# An antibody Fv against a zinc-finger protein from Elusimicrobiota

The starting design is an antibody Fv that sits mainly on the loops of its target, a transcription factor zinc-finger domain-containing protein from unclassified Elusimicrobiota. The target sequence may represent just one domain.

Target: MAHCPKCRVIELEEFDSEKGIKLDQCPECGGRWFDMGELEKSSAHPEKVAQAKIDGPLRPRETDRNCPRCDRAMLNAGFISEFLRADLCQDGHGLWLDKHELHLVDKLLAE

Starting design: VH: QVQLVQSGGGLVQPGGSLRVSCAASGFTDSDHKLDWVRQAPGKGFEWVGRSRYISDKWTTEYAASVRGRFTISRHTSEDLLYLELNTVKTEDTAVYFCARELKVPTRLGLSTRGFDIWGQGTMVTVSS VL: DIQMTQSPSSVSASVGDRVIITCRASQGIENFLAWYQQKPGRAPRLLIYDASTLQSGVPSRFSGRGSGTEFTLTINSLQPEDFATYYCQQDHKRLYTFGGGTKVEIK

Predicted starting complex, target first:
């Protein structure tokens, strides 16, 4: 069972995105988990997402939020921009974006 | 030389309390991750709990079998780890080990894999 | 909790024999599996992590294989110092769990 990194006890719910990709979302806080490769497939600008992965995490800090796949503490870091914060699984299972950051991702990637 | 040296333990009656200690020496990193693992006589291992430095504070986690009865704490030097066993039961009879989680590099940072350094073990016997 | 089941519980073998120990997980654990050797009265020694990566200082006669739910430890030419009990451990989830052990005894 995968739990929301932010809400802890709330289980993530799988849903089908508009692009036909199965994603995990917290029904309480609205944040989303993207397994490896899913953010690229969900984005209008997959090349910018790919470049952010090459550039690596910006101003990283270990947090008490756990990866929904392996339960290890994640790395909070700038992703695409140092002001867009994601929680990254250090073993590469994926990344978490709070609901607020989801809206910012769409805005930043549009330009 | 890196090592974990344990002390404490012994005989305790059911419902009683005692403390087991673990001293880390020779470590070069300040955030080494230490766990308690126990082994009942003639049996396998059971993970007991851990102490971790995350988000600028020390946190603890416990197995369900000991939650609410055992306490993990750190000495002010941060090189001394304690396990306090309270309200003990005969099922708590075991050799208690402290162990360090192996840190391995990953593309994004560090992760942990098993336990690469173990203390020598401390016997705790719970008997009426 | 993820249950780890080892087999066999014991094996009698001679120096030079090949020994294979199996570990099964109750759910997928990817490659997050470690193997330990323990001699009586001693702490365990880490042999293998990530299912197949040898820890520094461990002889190459030890090898590990597997992913998902089934894993094996192989000792390719048993030496006198290899008579011990071997344990697997999953570290896929934070509530670490261990197999019941396999005792390797002199025949």
């Amino acid at each position: 069972m995968a739990h929301c990194p932010k809400c802890r006890v709330i289980e993530l719910e799988e849903f089908d995105s508009e692009k036909g990709i199965k994603l995990d979302q917290c029904p309480e806080c609205g944040g989303r988990w993207f397994d490896m490769g899913e953010l690229e497939k969900s984005s209008a600008h997959p090349e910018k997402v790919a470049q952010a992965k090459i550039d690596g995490p910006l101003r990283p800090r270990e947090t008490d939020r756990n990866c929904p796949r392996c339960d290890r503490a994640m790395l909070n870091a700038g992703f695409i921009s140092e002001f867009l914060r994601a929680d990254l699984c250090q073993d590469g299972h994926g990344l978490w974006l709070d609901k607020h950051e989801l809206h910012l991702v769409d805005k930043l990637l549009a330009e | 030389q890196v090592q974990l040296v344990q002390s404490g333990g012994g005989l305790v009656q059911p419902g009683g309390s005692l403390r087991v200690s673990c001293a880390a020496s020779g470590f070069t990193d300040s955030d080494h991750k230490l766990d308690w693992v126990r082994q009942a006589p003639g049996k396998g291992f059971e993970w007991v709990g851990r102490s971790r430095y995350i988000s600028d504070k020390w946190t603890t986690e416990y197995a369900a079998s000991v939650r609410g009865r055992f306490t993990i704490s750190r000495h002010t030097s941060e090189d001394l780890l304690y396990l306090e066993l309270n309200t003990v039961k005969t099922e708590d009879t075991a050799v208690y080990f402290c162990a360090r989680e192996l840190k391995v590099p990953t593309r994004l940072g560090l992760s942990t894999r098993g336990f690469d350094i173990w203390g020598q073990g401390t016997m705790v016997t719970v008997s009426s | 909790d993820i249950q780890m089941t080892q087999s066999p519980s014991s094996v009698s073998a001679s120096v030079g024999d090949r020994v294979i120990i199996t570990c099964r997980a109750s759910q997928g654990i990817e490659n997050f599996l470690a193997w330990y050797q323990q001699k009586p009265g001693r702490a365990p020694r880490l042999l293998i992590y990530d299912a197949s990566t040898l820890q520094s200082g461990v002889p190459s006669r030890f090898s590990g294989r597997g992913s998902g739910t089934e894993f094996t430890l192989t000792i390719n030419s048993l030496q006198p110092e290899d008579f011990a009990t071997y344990y697997c451990q999953q570290d896929h989830k934070r509530l670490y769990t261990f197999g019941g052990g396999t005792k390797v005894e002199i025949k």

Residues are numbered sequentially along each chain, not by an antibody numbering scheme. Structures and effects on binding all come from a computer model, and none has been measured.

CDR-H3 runs along target Gln90, Asp91 and Arg72. Charges pair across the middle of the interface, VH Arg113 with target Asp91 and VL Asp91 with target Arg72, while VL Phe32 rests against target Arg72, Asp91 and His93. To one side, VH Lys33 forms a salt bridge with target Glu62, and VH Ile54 lies on target Thr63 and Asp64. On the other, CDR-L3 hydrogen-bonds to the backbone of target Arg69 and Asp71.

## CDR-H3 around target Gln90

Round 1 makes the swap VH Gly109→Asn, at a residue that only grazes target Gln90. The calculation strongly disfavors it, and the starting design stays. No reliable pose emerges, so there are no new contacts to read. Glycine fits tight spaces and adopts backbone angles that are difficult for other residues, and either property may matter here.

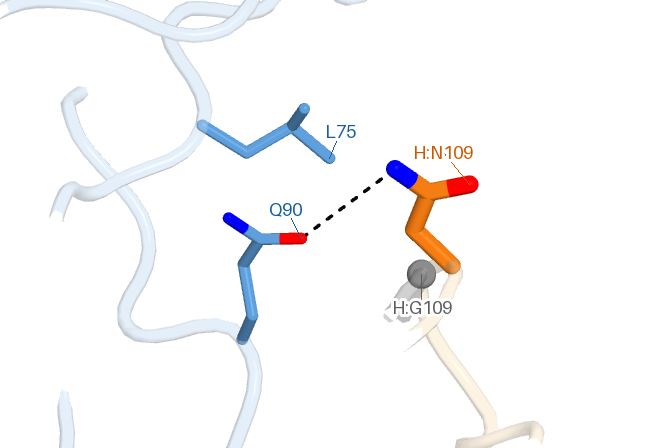
VH Gly109→Asn near target Leu75 and Gln90, with the old residue in gray, the new side chain in orange and target residues in blue. Throughout, dashed lines are the polar contacts of just the one model drawn; the discussion ignores those that don't recur across predictions.

Round 2 combines VH Leu108→Ile and VH Leu110→Tyr. Leu108 lightly brushes target Pro57, Leu75, Leu88, Cys89 and Gln90, and Leu110 hydrogen-bonds to Gln90 through its backbone. The pair is predicted to boost binding and is carried forward. Ile108 now packs against target Pro57, Leu75, Leu88 and Gln90, while Tyr110 keeps the backbone bond. Isoleucine branches closer to the main chain than leucine and may fit this largely hydrophobic patch more snugly, although neither swap is tested alone.

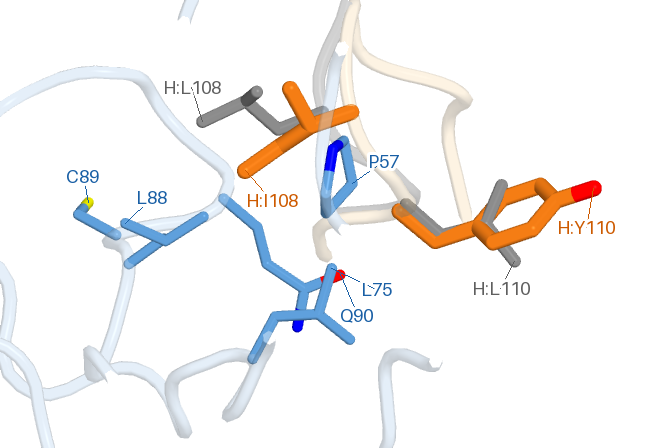
VH Leu108→Ile and Leu110→Tyr with target Pro57, Leu75, Leu88, Cys89 and Gln90.

In round 3, VH Thr106→Tyr accompanies VH Tyr110→Lys. Thr106 lies against target Gln90 and hydrogen-bonds to its backbone, and Tyr110 holds the same residue through its own main chain. The variant ranks far lower than the best design so far and is dropped. The model cannot place it with confidence. A bulky ring is unlikely to reproduce threonine's short-range bond, but the lysine may also contribute.

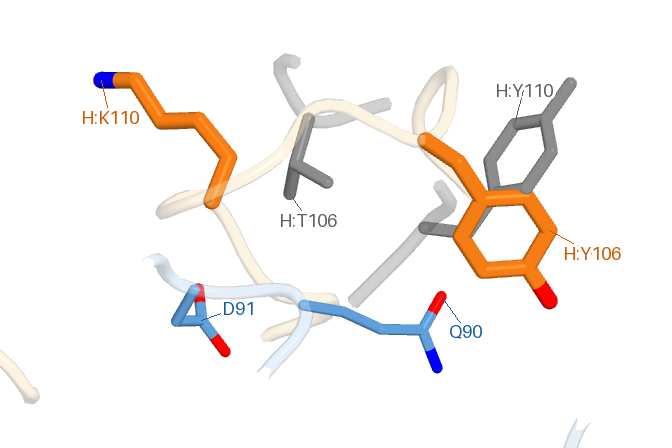
VH Thr106→Tyr and Tyr110→Lys, laid onto the earlier design's pose beside target Gln90 and Asp91.

Round 4 tries VH Thr106→Val alone, again changing the residue that bonds to the backbone of target Gln90. This variant is predicted to bind much worse, has no dependable pose and is discarded. Valine has nearly the shape of threonine, with a methyl in place of the hydroxyl. The comparison suggests that the hydroxyl's hydrogen bond is what counts, and tyrosine would hold its hydroxyl too far out to substitute.

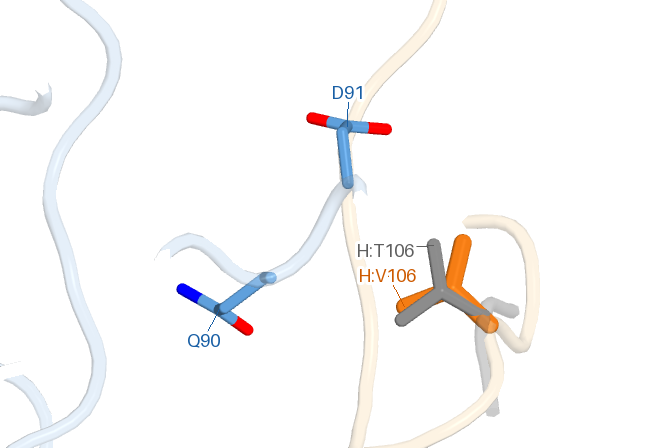
VH Thr106→Val beside target Gln90 and Asp91.

Round 5 pairs VH Tyr110→Asp with VH Ser111→Thr. Tyr110 has its backbone bond to target Gln90, and Ser111 hydrogen-bonds to target Arg72 and Asp91. Together the swaps are predicted to destabilize the complex severely, so neither is kept. Asp110 retains the backbone bond, and Thr111 bonds to and packs on target Asp91 but no longer bonds to Arg72. Elsewhere, VH Ser55 gains a bond to the backbone of target Glu62, while VH Asp31 comes close to that residue's like charge. An added acid near target Asp91 or crowding by the new methyl could be costly, but the two cannot be separated.

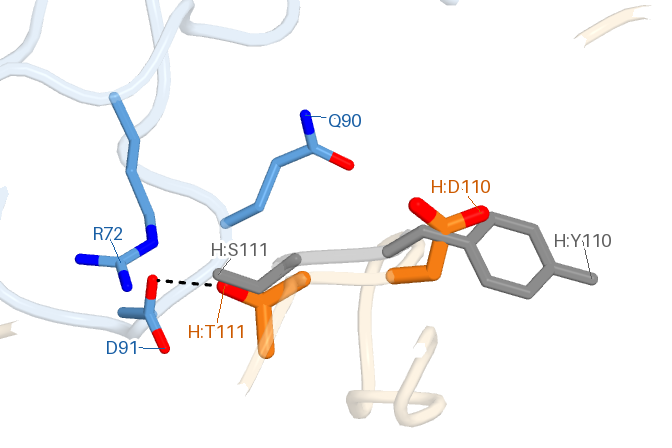
VH Tyr110→Asp and Ser111→Thr with target Arg72, Gln90 and Asp91.

## CDR-L1 over target Arg72 and His93

Round 6 brings together VH Tyr110→Glu and VL Phe32→Ile. The tyrosine's backbone bonds to target Gln90, and the phenylalanine covers target Arg72, Asp91 and His93. The variant ranks lower and is set aside. Glu110 preserves the backbone bond, but Ile32 hardly reaches Arg72, and VH Ile108 loses its packing on target Pro57 and Leu75. The missing ring is a plausible cause, as is a second attempt at an acid in position 110.

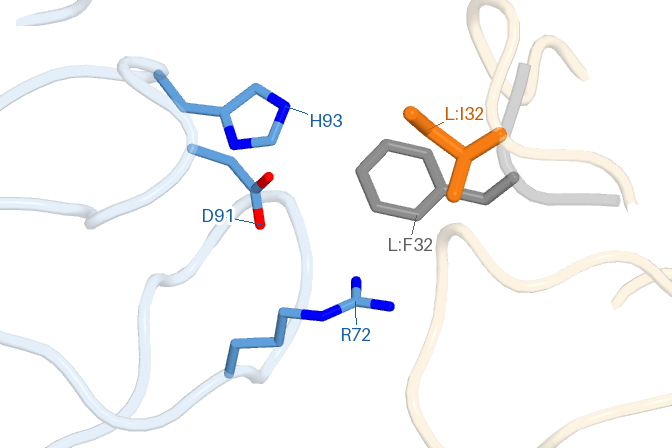
VL Phe32→Ile with target Arg72, Asp91 and His93.

Round 7 changes the same ring with VL Phe32→Tyr and adds VL Leu95→Pro, at a residue that has no steady contact with the target. The calculation favors the combination, which becomes the best design so far. Tyr32 packs on target Cys70, Arg72 and His93 and hydrogen-bonds to target Asp91, while Pro95 also lacks steady contact. VL His92 now packs on target Cys70, and VL Arg94 forms a salt bridge with target Asp71. The bonds from VH Ser111 to target Arg72 and from VL Lys93 to the backbone of target Arg69 disappear. Tyrosine plausibly helps by adding a polar anchor to an aromatic face, though proline may contribute by shaping CDR-L3.

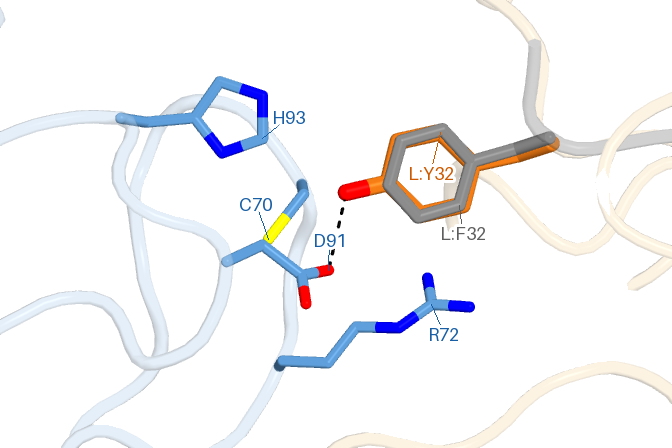
VL Phe32→Tyr with target Cys70, Arg72, Asp91 and His93.

## CDR-H2 and the center of the interface

Round 8 introduces VH Ser55→Pro and VH Lys57→Arg. Ser55 skims the target stretch from Arg61 to Asp64, and Lys57 makes only glancing contact with Asp64. Predicted binding is essentially unchanged, and the swaps are not adopted. Pro55 packs on target Glu62. Arg57 forms a salt bridge with target Asp64 but also approaches the positive target Arg8, and VL Arg94 loses its bridge to target Asp71. The gains and losses may simply cancel.

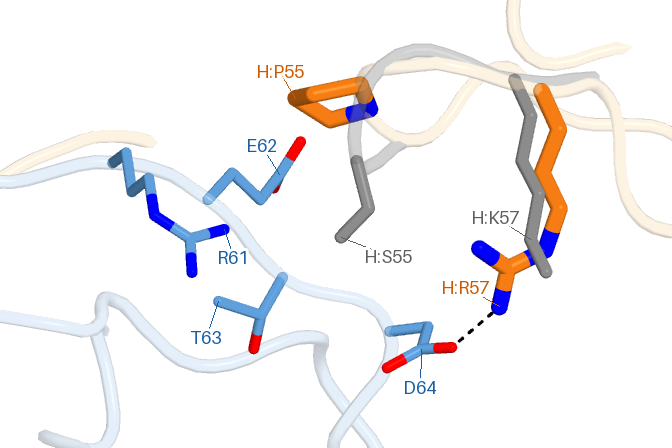
VH Ser55→Pro and Lys57→Arg along target Arg61, Glu62, Thr63 and Asp64.

In round 9, VH Ser55→Trp replaces that lightly touching serine, and VH Ser111→Tyr replaces the one bonded to target Asp91. The pair is predicted to diminish binding sharply and is abandoned. No trustworthy pose is found. Both swaps put a large ring where a small residue lies near the target, so crowding at either site is a reasonable guess.

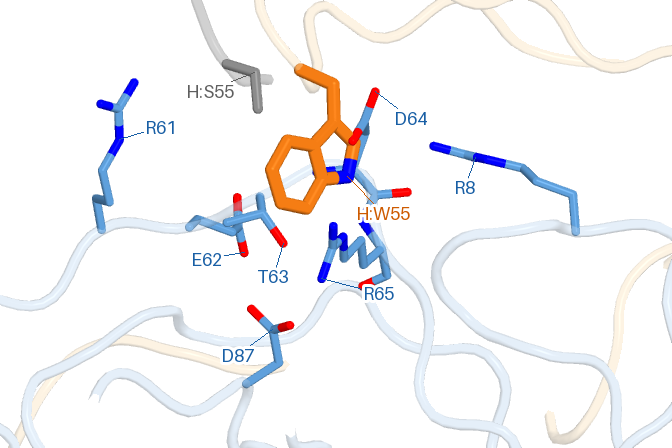
VH Ser55→Trp, laid onto the earlier design's pose near target Arg8, Arg61 to Arg65 and Asp87.

Round 10 tests VH Arg113→His with VL Asp91→Gln. Arg113 forms a salt bridge with target Asp91 while lying near the like charge of target Arg72. VL Asp91 holds that arginine by both a salt bridge and a backbone hydrogen bond. The result ranks far lower, without a confident placement, and the best design so far stands. Glutamine is neutral and histidine mostly so, which probably removes both central charge pairs. Their separate worth is unknown.

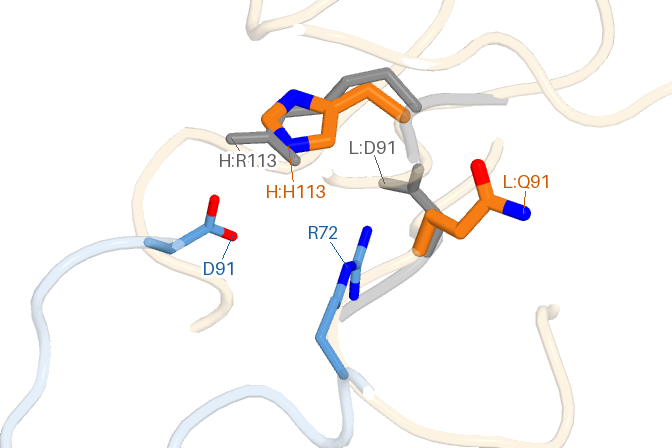
VH Arg113→His and VL Asp91→Gln, laid onto the earlier design's pose with target Arg72 and Asp91.

Round 11 returns to the glycine that grazes target Gln90, with VH Gly109→Glu. It is heavily disfavored by the calculation and is not retained. Again the model settles on no pose. Since neutral asparagine fares similarly, charge alone is an unlikely explanation, and limited room or a need for glycine's backbone freedom fits both results.

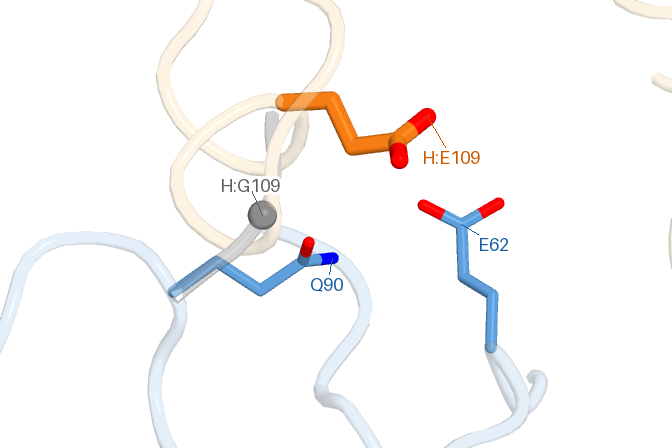
VH Gly109→Glu, laid onto the earlier design's pose with target Glu62 and Gln90.

## CDR-H2 on the target's Glu62 loop

Round 12 shortens a side chain that packs on target Thr63 and Asp64, through VH Ile54→Val. The variant ranks about level with the best design so far, and isoleucine stays. Valine touches the same residues, suggesting that isoleucine's extra carbon contributes little.

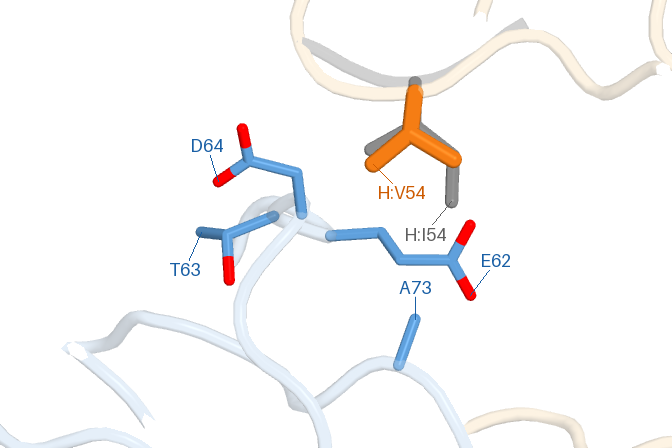
VH Ile54→Val with target Glu62, Thr63, Asp64 and Ala73.

Round 13 replaces the same isoleucine on target Thr63 and Asp64 with a ring, VH Ile54→Tyr. This swap is predicted to stabilize the complex and is carried forward. Tyr54 keeps that packing and extends it to target Glu62 and Ala73. VH Lys57 gains a salt bridge with target Asp64, while VL Arg94 loses its bridge to target Asp71. A broad, flat side chain appears to cover surface that isoleucine and valine leave unused.

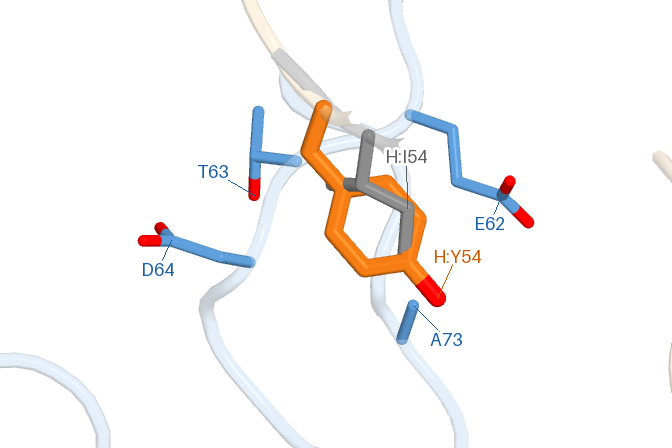
VH Ile54→Tyr with target Glu62, Thr63, Asp64 and Ala73.

Round 14 follows with VH Tyr54→Lys, exchanging the ring that spans target Glu62, Thr63, Asp64 and Ala73 for a flexible cation. The variant is predicted to bind worse, so tyrosine remains. Lys54 packs on target Glu62 and forms a salt bridge with it but gives up the other packing. VH Arg107 also gains a bond to the backbone of target Lys53. Coverage seems to matter more here than another charge pair, perhaps because VH Lys33 already partners Glu62.

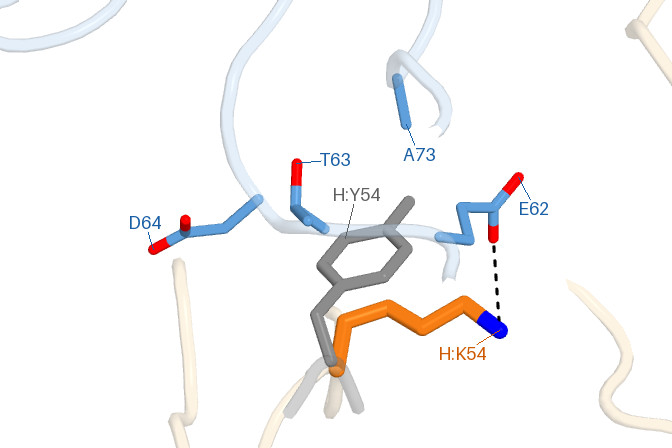
VH Tyr54→Lys with target Glu62, Thr63, Asp64 and Ala73.

## The VL loops and the CDR-H2 rim

Round 15 applies VL Tyr32→Gly to the residue that packs on target Cys70, Arg72 and His93 and bonds to target Asp91. The calculation disfavors it by a wide margin, and it is dropped. No reliable pose remains. Glycine offers neither ring nor hydroxyl and may loosen the loop, which agrees with the earlier hint that this site suits an aromatic residue.

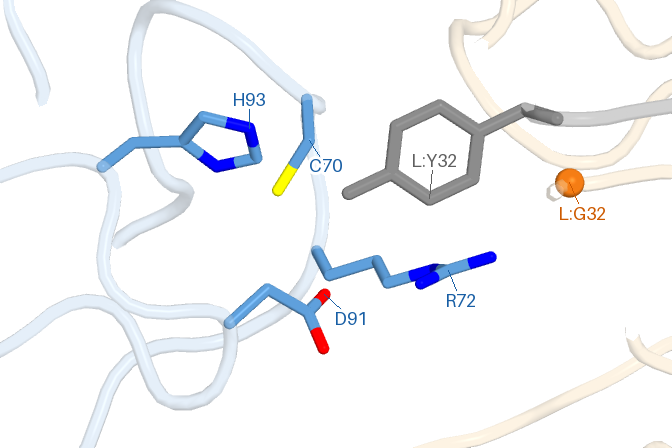
VL Tyr32→Gly with target Cys70, Arg72, Asp91 and His93.

Round 16 makes the swap VH Ser55→Thr. In the best design so far, this serine hydrogen-bonds to target Arg61. The ranking hardly moves, and serine is retained. Thr55 lacks the bond and only brushes target Arg61, Glu62 and Thr63, so this bond at the rim probably contributes little.

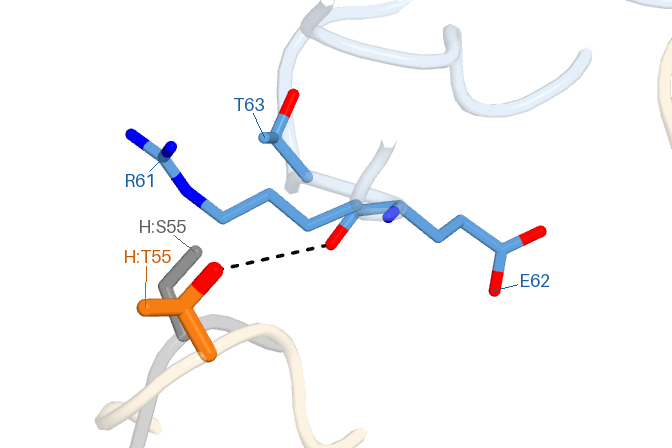
VH Ser55→Thr beside target Arg61, Glu62 and Thr63.

Round 17 combines VL Asp91→Leu and VL Arg94→His. The aspartate holds target Arg72 by its salt bridge and backbone bond, and the arginine packs on target Asp71 and makes main-chain hydrogen bonds with it. The pair is predicted to diminish binding greatly and is not kept. The model finds no confident pose. As in round 10, target Arg72 loses its acidic partner, a likely cause, although a second swap again prevents a firm assignment.

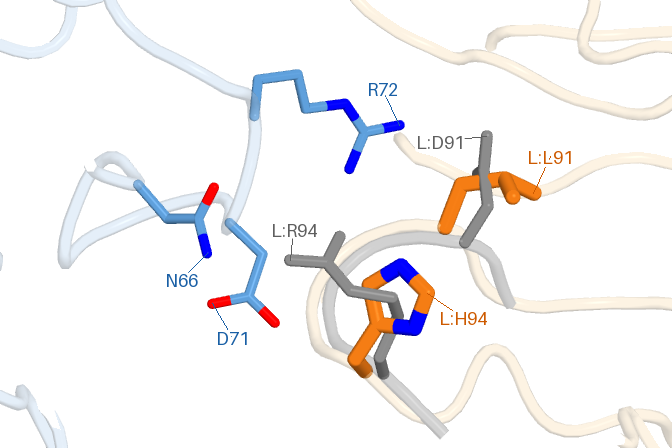
VL Asp91→Leu and Arg94→His, laid onto the earlier design's pose with target Asn66, Asp71 and Arg72.

## What the target wants from a binder

The best design overall is the one from round 13, carrying VH Ile54→Tyr, Leu108→Ile and Leu110→Tyr together with VL Phe32→Tyr and Leu95→Pro. It is predicted to bind far better than the starting design, and its interface is modelled with confidence.

Final design: VH: QVQLVQSGGGLVQPGGSLRVSCAASGFTDSDHKLDWVRQAPGKGFEWVGRSRYYSDKWTTEYAASVRGRFTISRHTSEDLLYLELNTVKTEDTAVYFCARELKVPTRIGYSTRGFDIWGQGTMVTVSS VL: DIQMTQSPSSVSASVGDRVIITCRASQGIENYLAWYQQKPGRAPRLLIYDASTLQSGVPSRFSGRGSGTEFTLTINSLQPEDFATYYCQQDHKRPYTFGGGTKVEIK

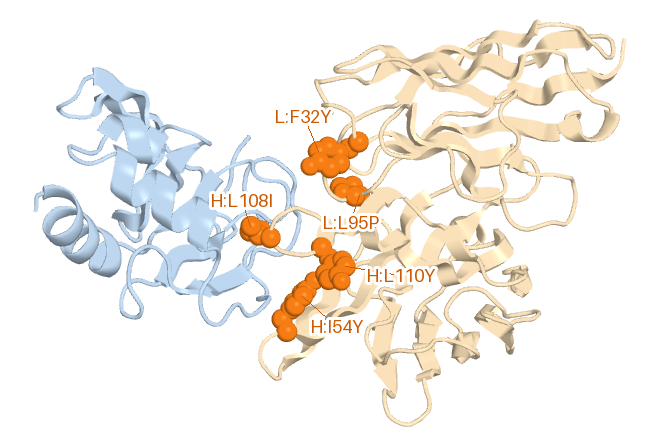
The whole final complex, with the target in pale blue, the binder in pale orange and side chains that differ from the start as orange spheres.

Around target Gln90, the predictions favor a short hydroxyl side chain at VH 106 and glycine at VH 109. They also favor isoleucine at VH 108, against target Pro57, Leu75 and Leu88, in combination with tyrosine at VH 110. At the center they favor keeping complementary charges, VL Asp91 for target Arg72 and VH Arg113 for target Asp91, with the small VH Ser111 alongside, although these positions are changed only in pairs of swaps.

On the flanks, the predictions favor aromatic coverage: tyrosine at VH 54 across the target's Glu62 loop, and tyrosine at VL 32, introduced together with VL Pro95, over target Arg72 and His93. VH 55 appears to tolerate small residues without benefit.

The calculations argue against removing the VH Thr106 hydroxyl, adding a side chain at VH 109, stripping the ring from VL 32 or trading the packing at VH 54 for a salt bridge. On the less direct evidence of paired swaps, they also discourage charge at VH 110, bulky rings at VH 55 and 111, and neutralizing the central charge pairs.